Recognition of archaeal Gar1 by a nanobody

A protein surface made mostly of loops, with lysines and an arginine lying among nonpolar side chains, sets a binder a mixed chemical problem. Charged groups and exposed backbone are well served by water, and a partner that displaces that water has to compensate them while also fitting the hydrocarbon next door. The site considered here is such a surface, on the archaeal H/ACA RNA-protein complex protein Gar1, and the binder is a nanobody of 118 residues. All structures and changes in binding described here are computed, and none has been measured.

Target sequence: MQPLGEFIHISGTGTLIFRGKNYPPMSSNVITKTGIIIGKVADVIGPVSHPYFVIRPEIKLTERLVSEIKSSGLFILKDKRRSSVGRNES

Starting nanobody: QVQLVEYGGGSVQAGGYLRLSCVASGSTSNIVETGWYRQAPGKERELVASILLGGNTKYADSVKGRFTISRDNAKNTVYLQMNSLKPEDTAVYYCAADEVGDDDDDYWGQGTQVTVSS

The predicted pose of the binder on its target:
Amino acid sequence: MQPLGEFIHISGTGTLIFRGKNYPPMSSNVITKTGIIIGKVADVIGPVSHPYFVIRPEIKLTERLVSEIKSSGLFILKDKRRSSVGRNES
Amino acid sequence: QVQLVEYGGGSVQAGGYLRLSCVASGSTSNIVETGWYRQAPGKERELVASILLGGNTKYADSVKGRFTISRDNAKNTVYLQMNSLKPEDTAVYYCAADEVGDDDDDYWGQGTQVTVSS
Repeated sequence: MQPLGEFIHISGTGTLIFRGKNYPPMSSNVITKTGIIIGKVADVIGPVSHPYFVIRPEIKLTERLVSEIKSSGLFILKDKRRSSVGRNES
Repeated sequence: QVQLVEYGGGSVQAGGYLRLSCVASGSTSNIVETGWYRQAPGKERELVASILLGGNTKYADSVKGRFTISRDNAKNTVYLQMNSLKPEDTAVYYCAADEVGDDDDDYWGQGTQVTVSS
């Protein structure tokens, strides 16, 4: 699973702000390194050359989760229903 | 590296049940998602069920209410309980695992045949 990018900040409204190169699909789920679903991509902001990804949490952000997010970042959960990665290619 | 081995395939009559096991070995610490896929002759491989390390599950609509995915972390094993089997469930079933990181490589088992006769 691809990383979302660099953790920047938690906003005053409780969203997580990331900076990265690869635009995640809108409304994509994001997970921790330990496979916990945090929430969804809610917005992409800033210049096209320097985008920021806004994540809306769907669970309580405990201090432990925030520490894990800061240390390991978040990852984009793939949509398995659309993916051809399910083929067994030798 | 990770090796995946499927167990529990076989032949059963419609309305029957089977339980598949996917045993992972090797460097398994970065696996965050494990799933079951199936491919019938002449069809595309499709997701059947997946489970995240955090416990969240996903099912194909065609198997909801009949199949259950579960994980035993101590055994590095993911199970697929298949109940109320139908002839259209006949396929080769594959276990696959996905790691977190910059590289998006998946690990695949060799597959196990499931045959459901009417």

Residues are numbered sequentially along each chain, without an antibody numbering scheme. In the starting model, the nanobody's CDR1 lies against Gar1's M1 and I31, and CDR2 runs along the target's T34, G35 and I37. CDR3 meets the target's N-terminus, K33 and F75, and pairs its aspartates with K78 and K80. Each variant is made from the running best, initially this design, and compared with it. Mutations always refer to the nanobody.

1. The first variant combines L52F in CDR2 with D98E and D104L in CDR3, and computed binding goes down sharply. In the running best, L52 rests on the target's I37 and D104 only grazes its K78. D98 does more, touching Gar1's M1, hydrogen-bonding to that residue's backbone and forming salt bridges with K78 and K80. The variant cannot be placed reliably on the target, so its own contacts are unknown. A bulky ring at 52 or a displaced carboxylate at 98 could be responsible, but the mutations cannot be judged separately.

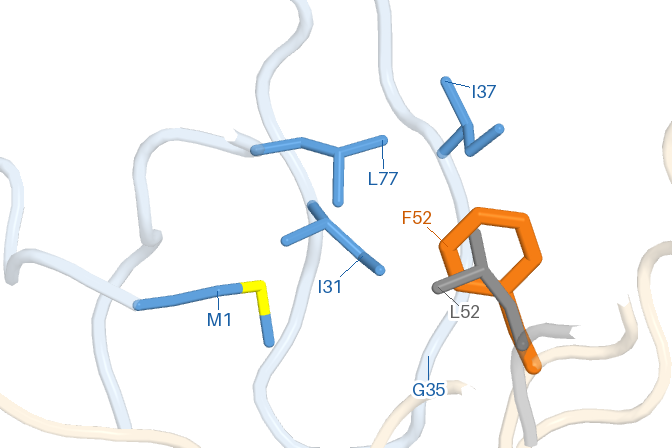
L52F near Gar1's M1, I31, G35, I37 and L77, with the old side chain in gray, the new one in orange and target residues in blue. Each close-up shows one of several predicted models, with close polar atoms joined by dashes; some don't hold up in repeat predictions, and the text doesn't count them.

2. With N56V in CDR2, the nanobody is predicted to bind far worse. N56 lies against the target's I37, which might seem to invite a nonpolar partner, yet the valine variant has no dependable bound structure. The contact alone does not explain this. Valine branches close to the backbone and may be unable to adopt a loop shape that asparagine allows.

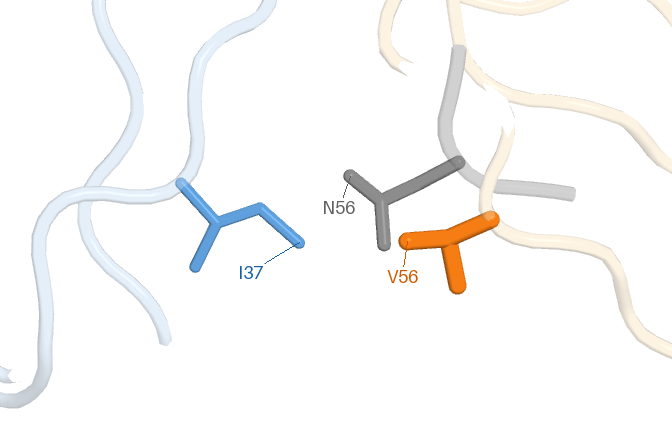
N56V beside Gar1's I37.

3. L53P and G54V in CDR2, together with D106F in CDR3, bring a large decrease in predicted affinity. Beforehand, L53 touches the target's T34, the backbone of G54 hydrogen-bonds to that of Gar1's G35, and D106 pairs with the target's K78. No convincing complex emerges for the variant. Proline and valine restrict the backbone, and phenylalanine cannot form a salt bridge, so any of the three may contribute.

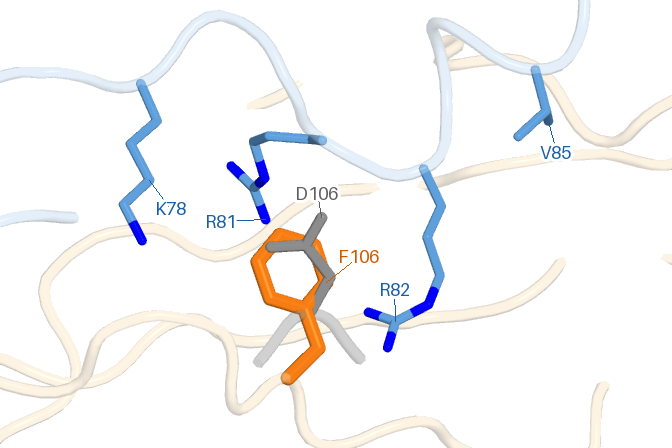
D106F with Gar1's K78, R81, R82 and V85.

4. The CDR2 mutation L53F is expected to give a weaker binder. Leucine sits against the target's T34, whereas with phenylalanine the binding position becomes uncertain. Both side chains are nonpolar, which suggests a problem of shape: a broad, rigid ring may fit this threonine less well than a smaller aliphatic group.

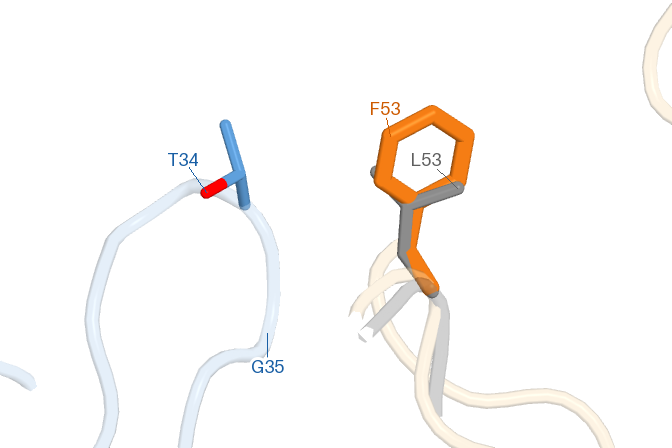
L53F next to Gar1's T34 and G35.

5. D104S, in CDR3, leaves computed binding essentially unchanged. The aspartate only brushes the target's K78, and serine does the same. A charge that stays largely in water probably contributes little, even with a lysine nearby. The running best keeps D104.

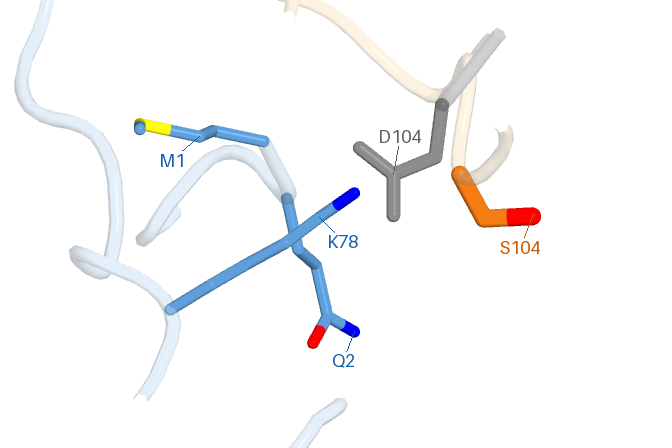
D104S with Gar1's M1, Q2 and K78.

6. Predicted affinity decreases steeply with G54D in CDR2. The glycine's backbone is hydrogen-bonded to that of the target's G35, and the aspartate variant yields no trustworthy model of the complex. Glycine permits close approach and backbone angles that other residues find costly. A side chain here may crowd the target or bend the loop, which would also fit the result of variant 3, with valine at this position.

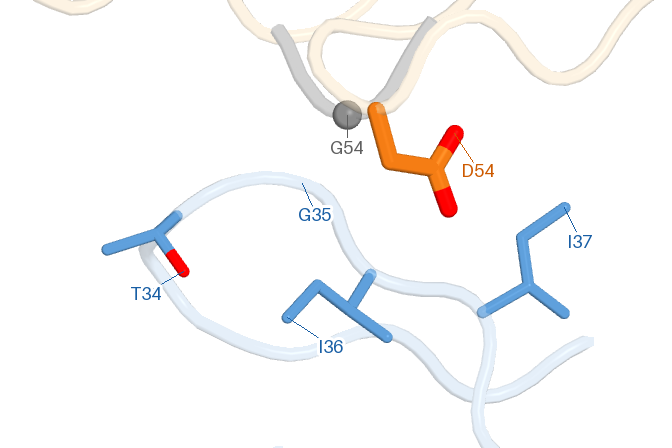
G54D alongside Gar1's T34, G35, I36 and I37.

7. A variant carrying K58E in CDR2 and V100I and D102E in CDR3 is predicted to bind better. K58 had formed a salt bridge with the target's D79, but it also pressed against the like-charged R81. E58 gives up the bridge, removes the repulsion and makes only slight contact with R81. I100 retains valine's contacts with Gar1's K33 and F75, with one more carbon to offer. D102 had no lasting contact, whereas E102 lies against the target's P3 and makes a hydrogen bond involving backbone with Q2. Each change is plausibly helpful, though none can be credited alone. All three are carried forward in the new running best.

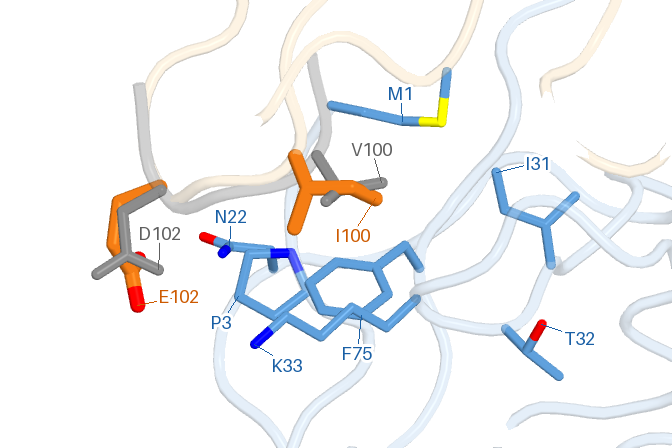
V100I and D102E with Gar1's M1, P3, N22, I31, T32, K33 and F75.

8. V32G in CDR1 makes computed binding go down a long way. V32 nestles against the target's M1 and I31, and without its side chain the nanobody finds no well-defined place on Gar1. Glycine removes nonpolar contact and loosens the loop, and either effect could account for the loss.

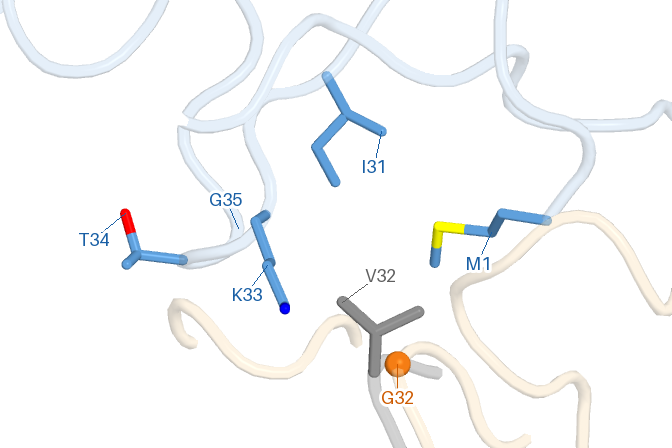
V32G among Gar1's M1, I31, K33, T34 and G35.

9. Combining L53T and G54L in CDR2 with E99F in CDR3 gives what is expected to be a much weaker binder. In the running best, L53 touches the target's T34, and G54 makes backbone hydrogen bonds with T34 and G35. E99 pairs backbone to backbone with Gar1's M1. The variant's arrangement on the target is unresolved. Losing the glycine may be enough, given variant 6, but the other two mutations could add to the effect.

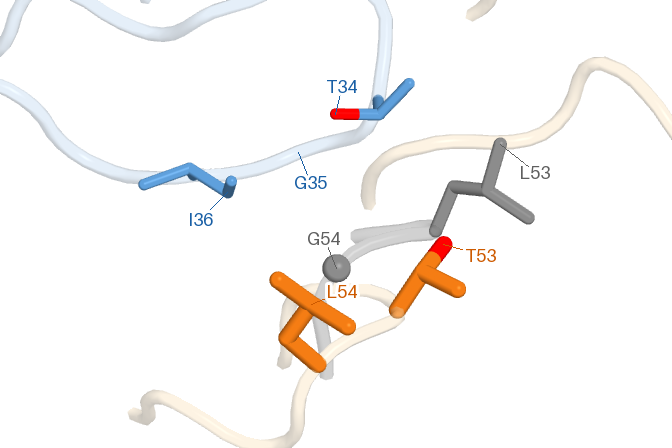
G54L and L53T near Gar1's T34, G35 and I36.

10. The variant with V32T in CDR1 and G101T and D105P in CDR3 is predicted to bind much worse. V32 had lain against the target's M1 and I31, and G101 had made backbone hydrogen bonds with its M1 and Q2, while D105 had no persistent partner. No reliable complex is obtained. Threonine puts a hydroxyl into a nonpolar contact at 32 and adds bulk at 101, and proline constrains the loop. Their separate shares are unknown.

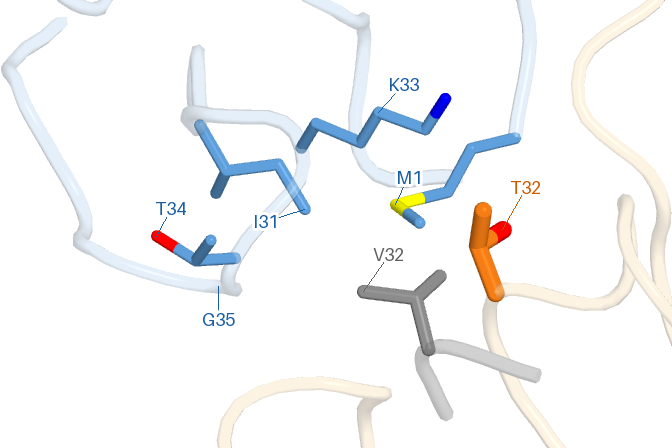
V32T with Gar1's M1, I31, K33, T34 and G35.

11. Computed binding goes down heavily with E33D in CDR1, Y59S in CDR2 and I100E in CDR3. E33 had touched the target's M1 and K80 and formed a salt bridge with the latter. Y59 had made a hydrogen bond through backbone to Gar1's R81, and I100 had rested on its K33 and F75. The variant does not settle into a credible bound position. A carboxylate beside the target's phenylalanine may be costly to strip of water, although the shorter side chains at 33 and 59 could matter too.

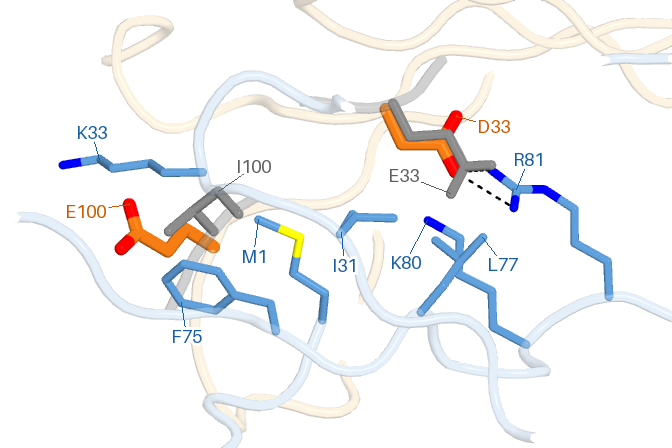
I100E and E33D with Gar1's M1, I31, K33, F75, L77, K80 and R81.

12. With D104V in CDR3, predicted affinity stays about level. Aspartate skims the target's M1, Q2 and K78, and valine makes similarly faint contact with Q2 and K78. Together with the serine of variant 5, this suggests that the position is too peripheral in these designs for its chemistry to count for much. D104 is retained.

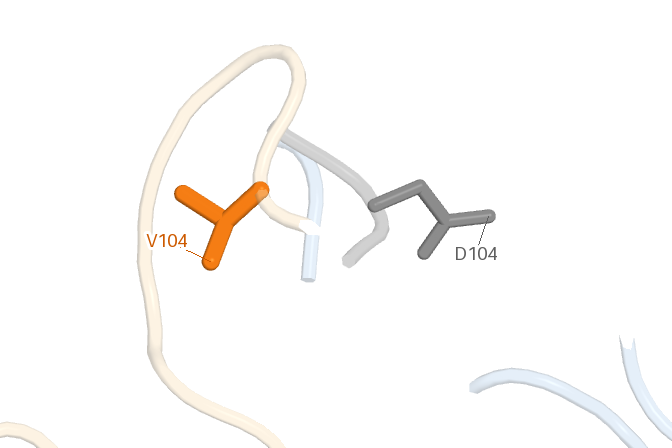
D104V, with the old binder laid onto the new pose and no target residue close enough to be drawn.

13. I100Y in CDR3 is expected to make a far weaker binder. Isoleucine fits against the target's K33 and F75. Tyrosine could in principle interact with both a lysine and an aromatic ring, yet no secure binding position is found. Since valine and isoleucine are both accommodated, the space probably suits a compact aliphatic group and is too tight for the ring.

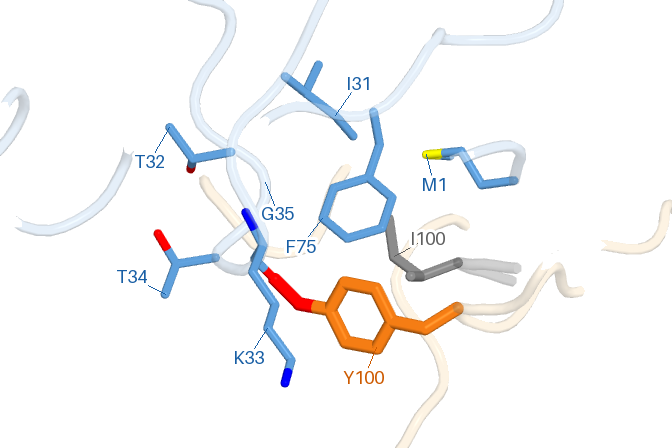
I100Y amid Gar1's M1, I31, T32, K33, T34, G35 and F75.

14. Predicted affinity increases with D106E in CDR3. In the running best, D106 forms its salt bridge with the target's K80, and the longer glutamate pairs with K78. Other parts of the loop shift as well. I100 gains contact with Gar1's I31, and D104 now touches the target's M1 and hydrogen-bonds to its backbone, while D98 stops packing against M1. The extra methylene may let the loop seat better while keeping an ion pair. E106 joins the running best.

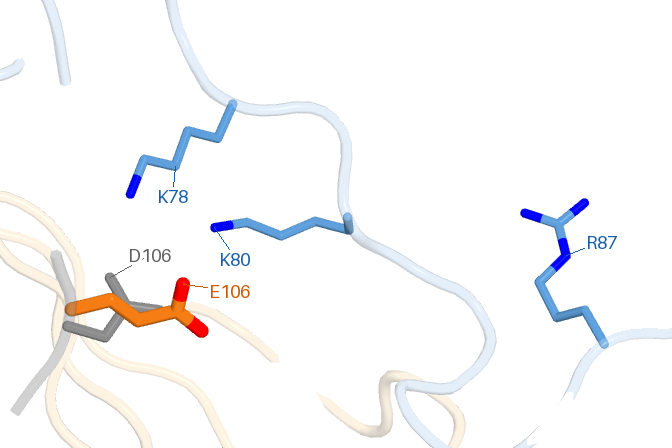
D106E with Gar1's K78, K80 and R87.

15. V32Q in CDR1, with I100Y and E102A in CDR3, is predicted to bind far worse. Before mutation, V32 contacts the target's M1 and I31, I100 its I31, K33 and F75, and E102 its Q2 and P3. The variant's complex is too uncertain to interpret. I100Y caused a large predicted loss by itself in variant 13, so little can be learned here about the polar glutamine or the short alanine.

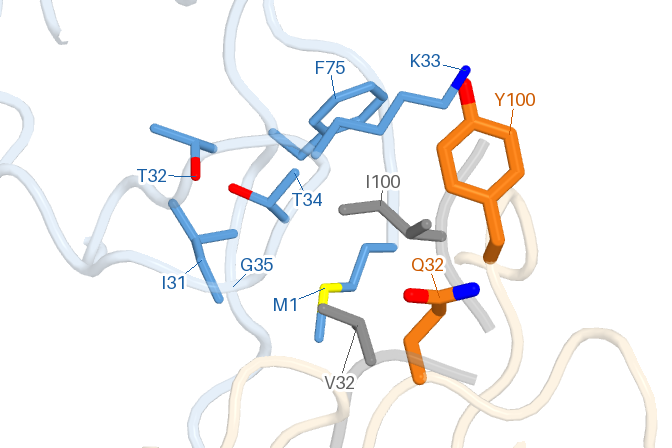
I100Y and V32Q with Gar1's M1, I31, T32, K33, T34, G35 and F75.

16. G101I in CDR3 sends computed binding down sharply. G101 hydrogen-bonds backbone to backbone with the target's M1, and with isoleucine the nanobody has no clear resting place. A branched side chain probably obstructs this close approach or distorts the loop, a reading consistent with the threonine in variant 10.

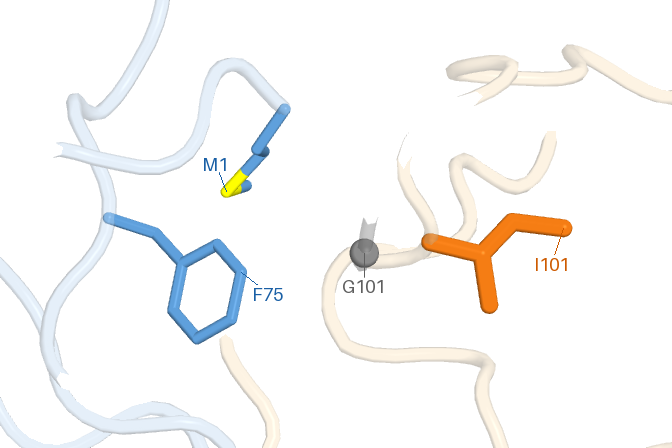
G101I near Gar1's M1 and F75.

17. With E33L in CDR1, computed binding goes up. Glutamate had lain against the target's M1 and K80 and formed a salt bridge with K80. Leucine keeps both packing contacts without the charge. Elsewhere, the nanobody's E106 gains a salt bridge with K80, Y59 recovers its backbone hydrogen bond with the target's R81, and D98 packs against M1 again. In exchange, V32 loses contact with M1, D98 its bridge to K78, and D104 its bond to the M1 backbone. Leucine likely suits the methionine and the hydrocarbon stem of the lysine, whose charge other carboxylates can satisfy. This variant becomes the running best.

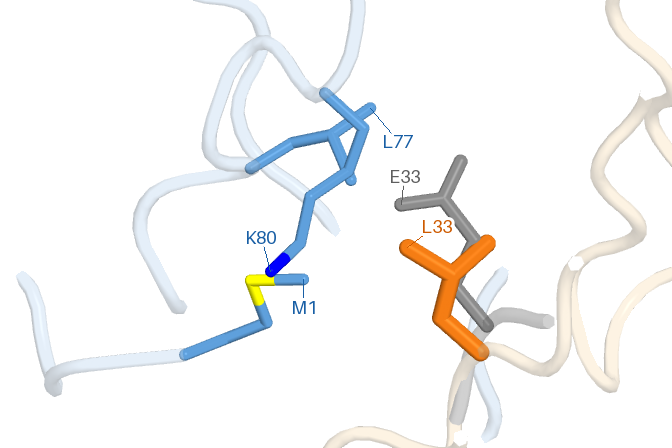
E33L with Gar1's M1, L77 and K80.

The best design overall is variant 17, which carries E33L, K58E, V100I, D102E and D106E. It is predicted to bind far better than the starting nanobody, and its interface is modelled with confidence.

Final nanobody: QVQLVEYGGGSVQAGGYLRLSCVASGSTSNIVLTGWYRQAPGKERELVASILLGGNTEYADSVKGRFTISRDNAKNTVYLQMNSLKPEDTAVYYCAADEIGEDDDEYWGQGTQVTVSS

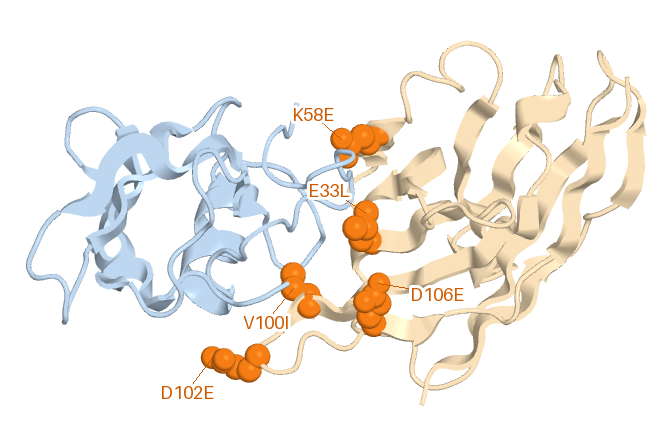
The whole final complex, with Gar1 in pale blue, the nanobody in pale orange and the side chains that differ from the start as orange spheres.

For this target, the predictions favor a closely fitted aliphatic center. The nanobody's V32, L52 and I100 gather around Gar1's I31, with L52 also reaching I37 and L77, and I100 reaching K33 and F75. L33 covers the target's M1 and K80, and L53 rests on T34. The binder's positions 54 and 101 are best left as glycine, whose backbone bonds to the target's T34 and G35 in the first case and M1 in the second.

Around this center, the predictions favor acidic side chains with enough reach. In the final model, the nanobody's D98 and E106 pair with Gar1's K80, E58 and D61 with R81, E102 with K21, and D104 with K78. Not every charge appears necessary: position 104 accepts serine or valine in earlier designs, and position 33 does better with leucine than with glutamate. The changes to avoid, on these predictions, are aromatic rings at 53 and 100, side chains at 54 and 101, removal of the side chain at 32, and valine in place of N56.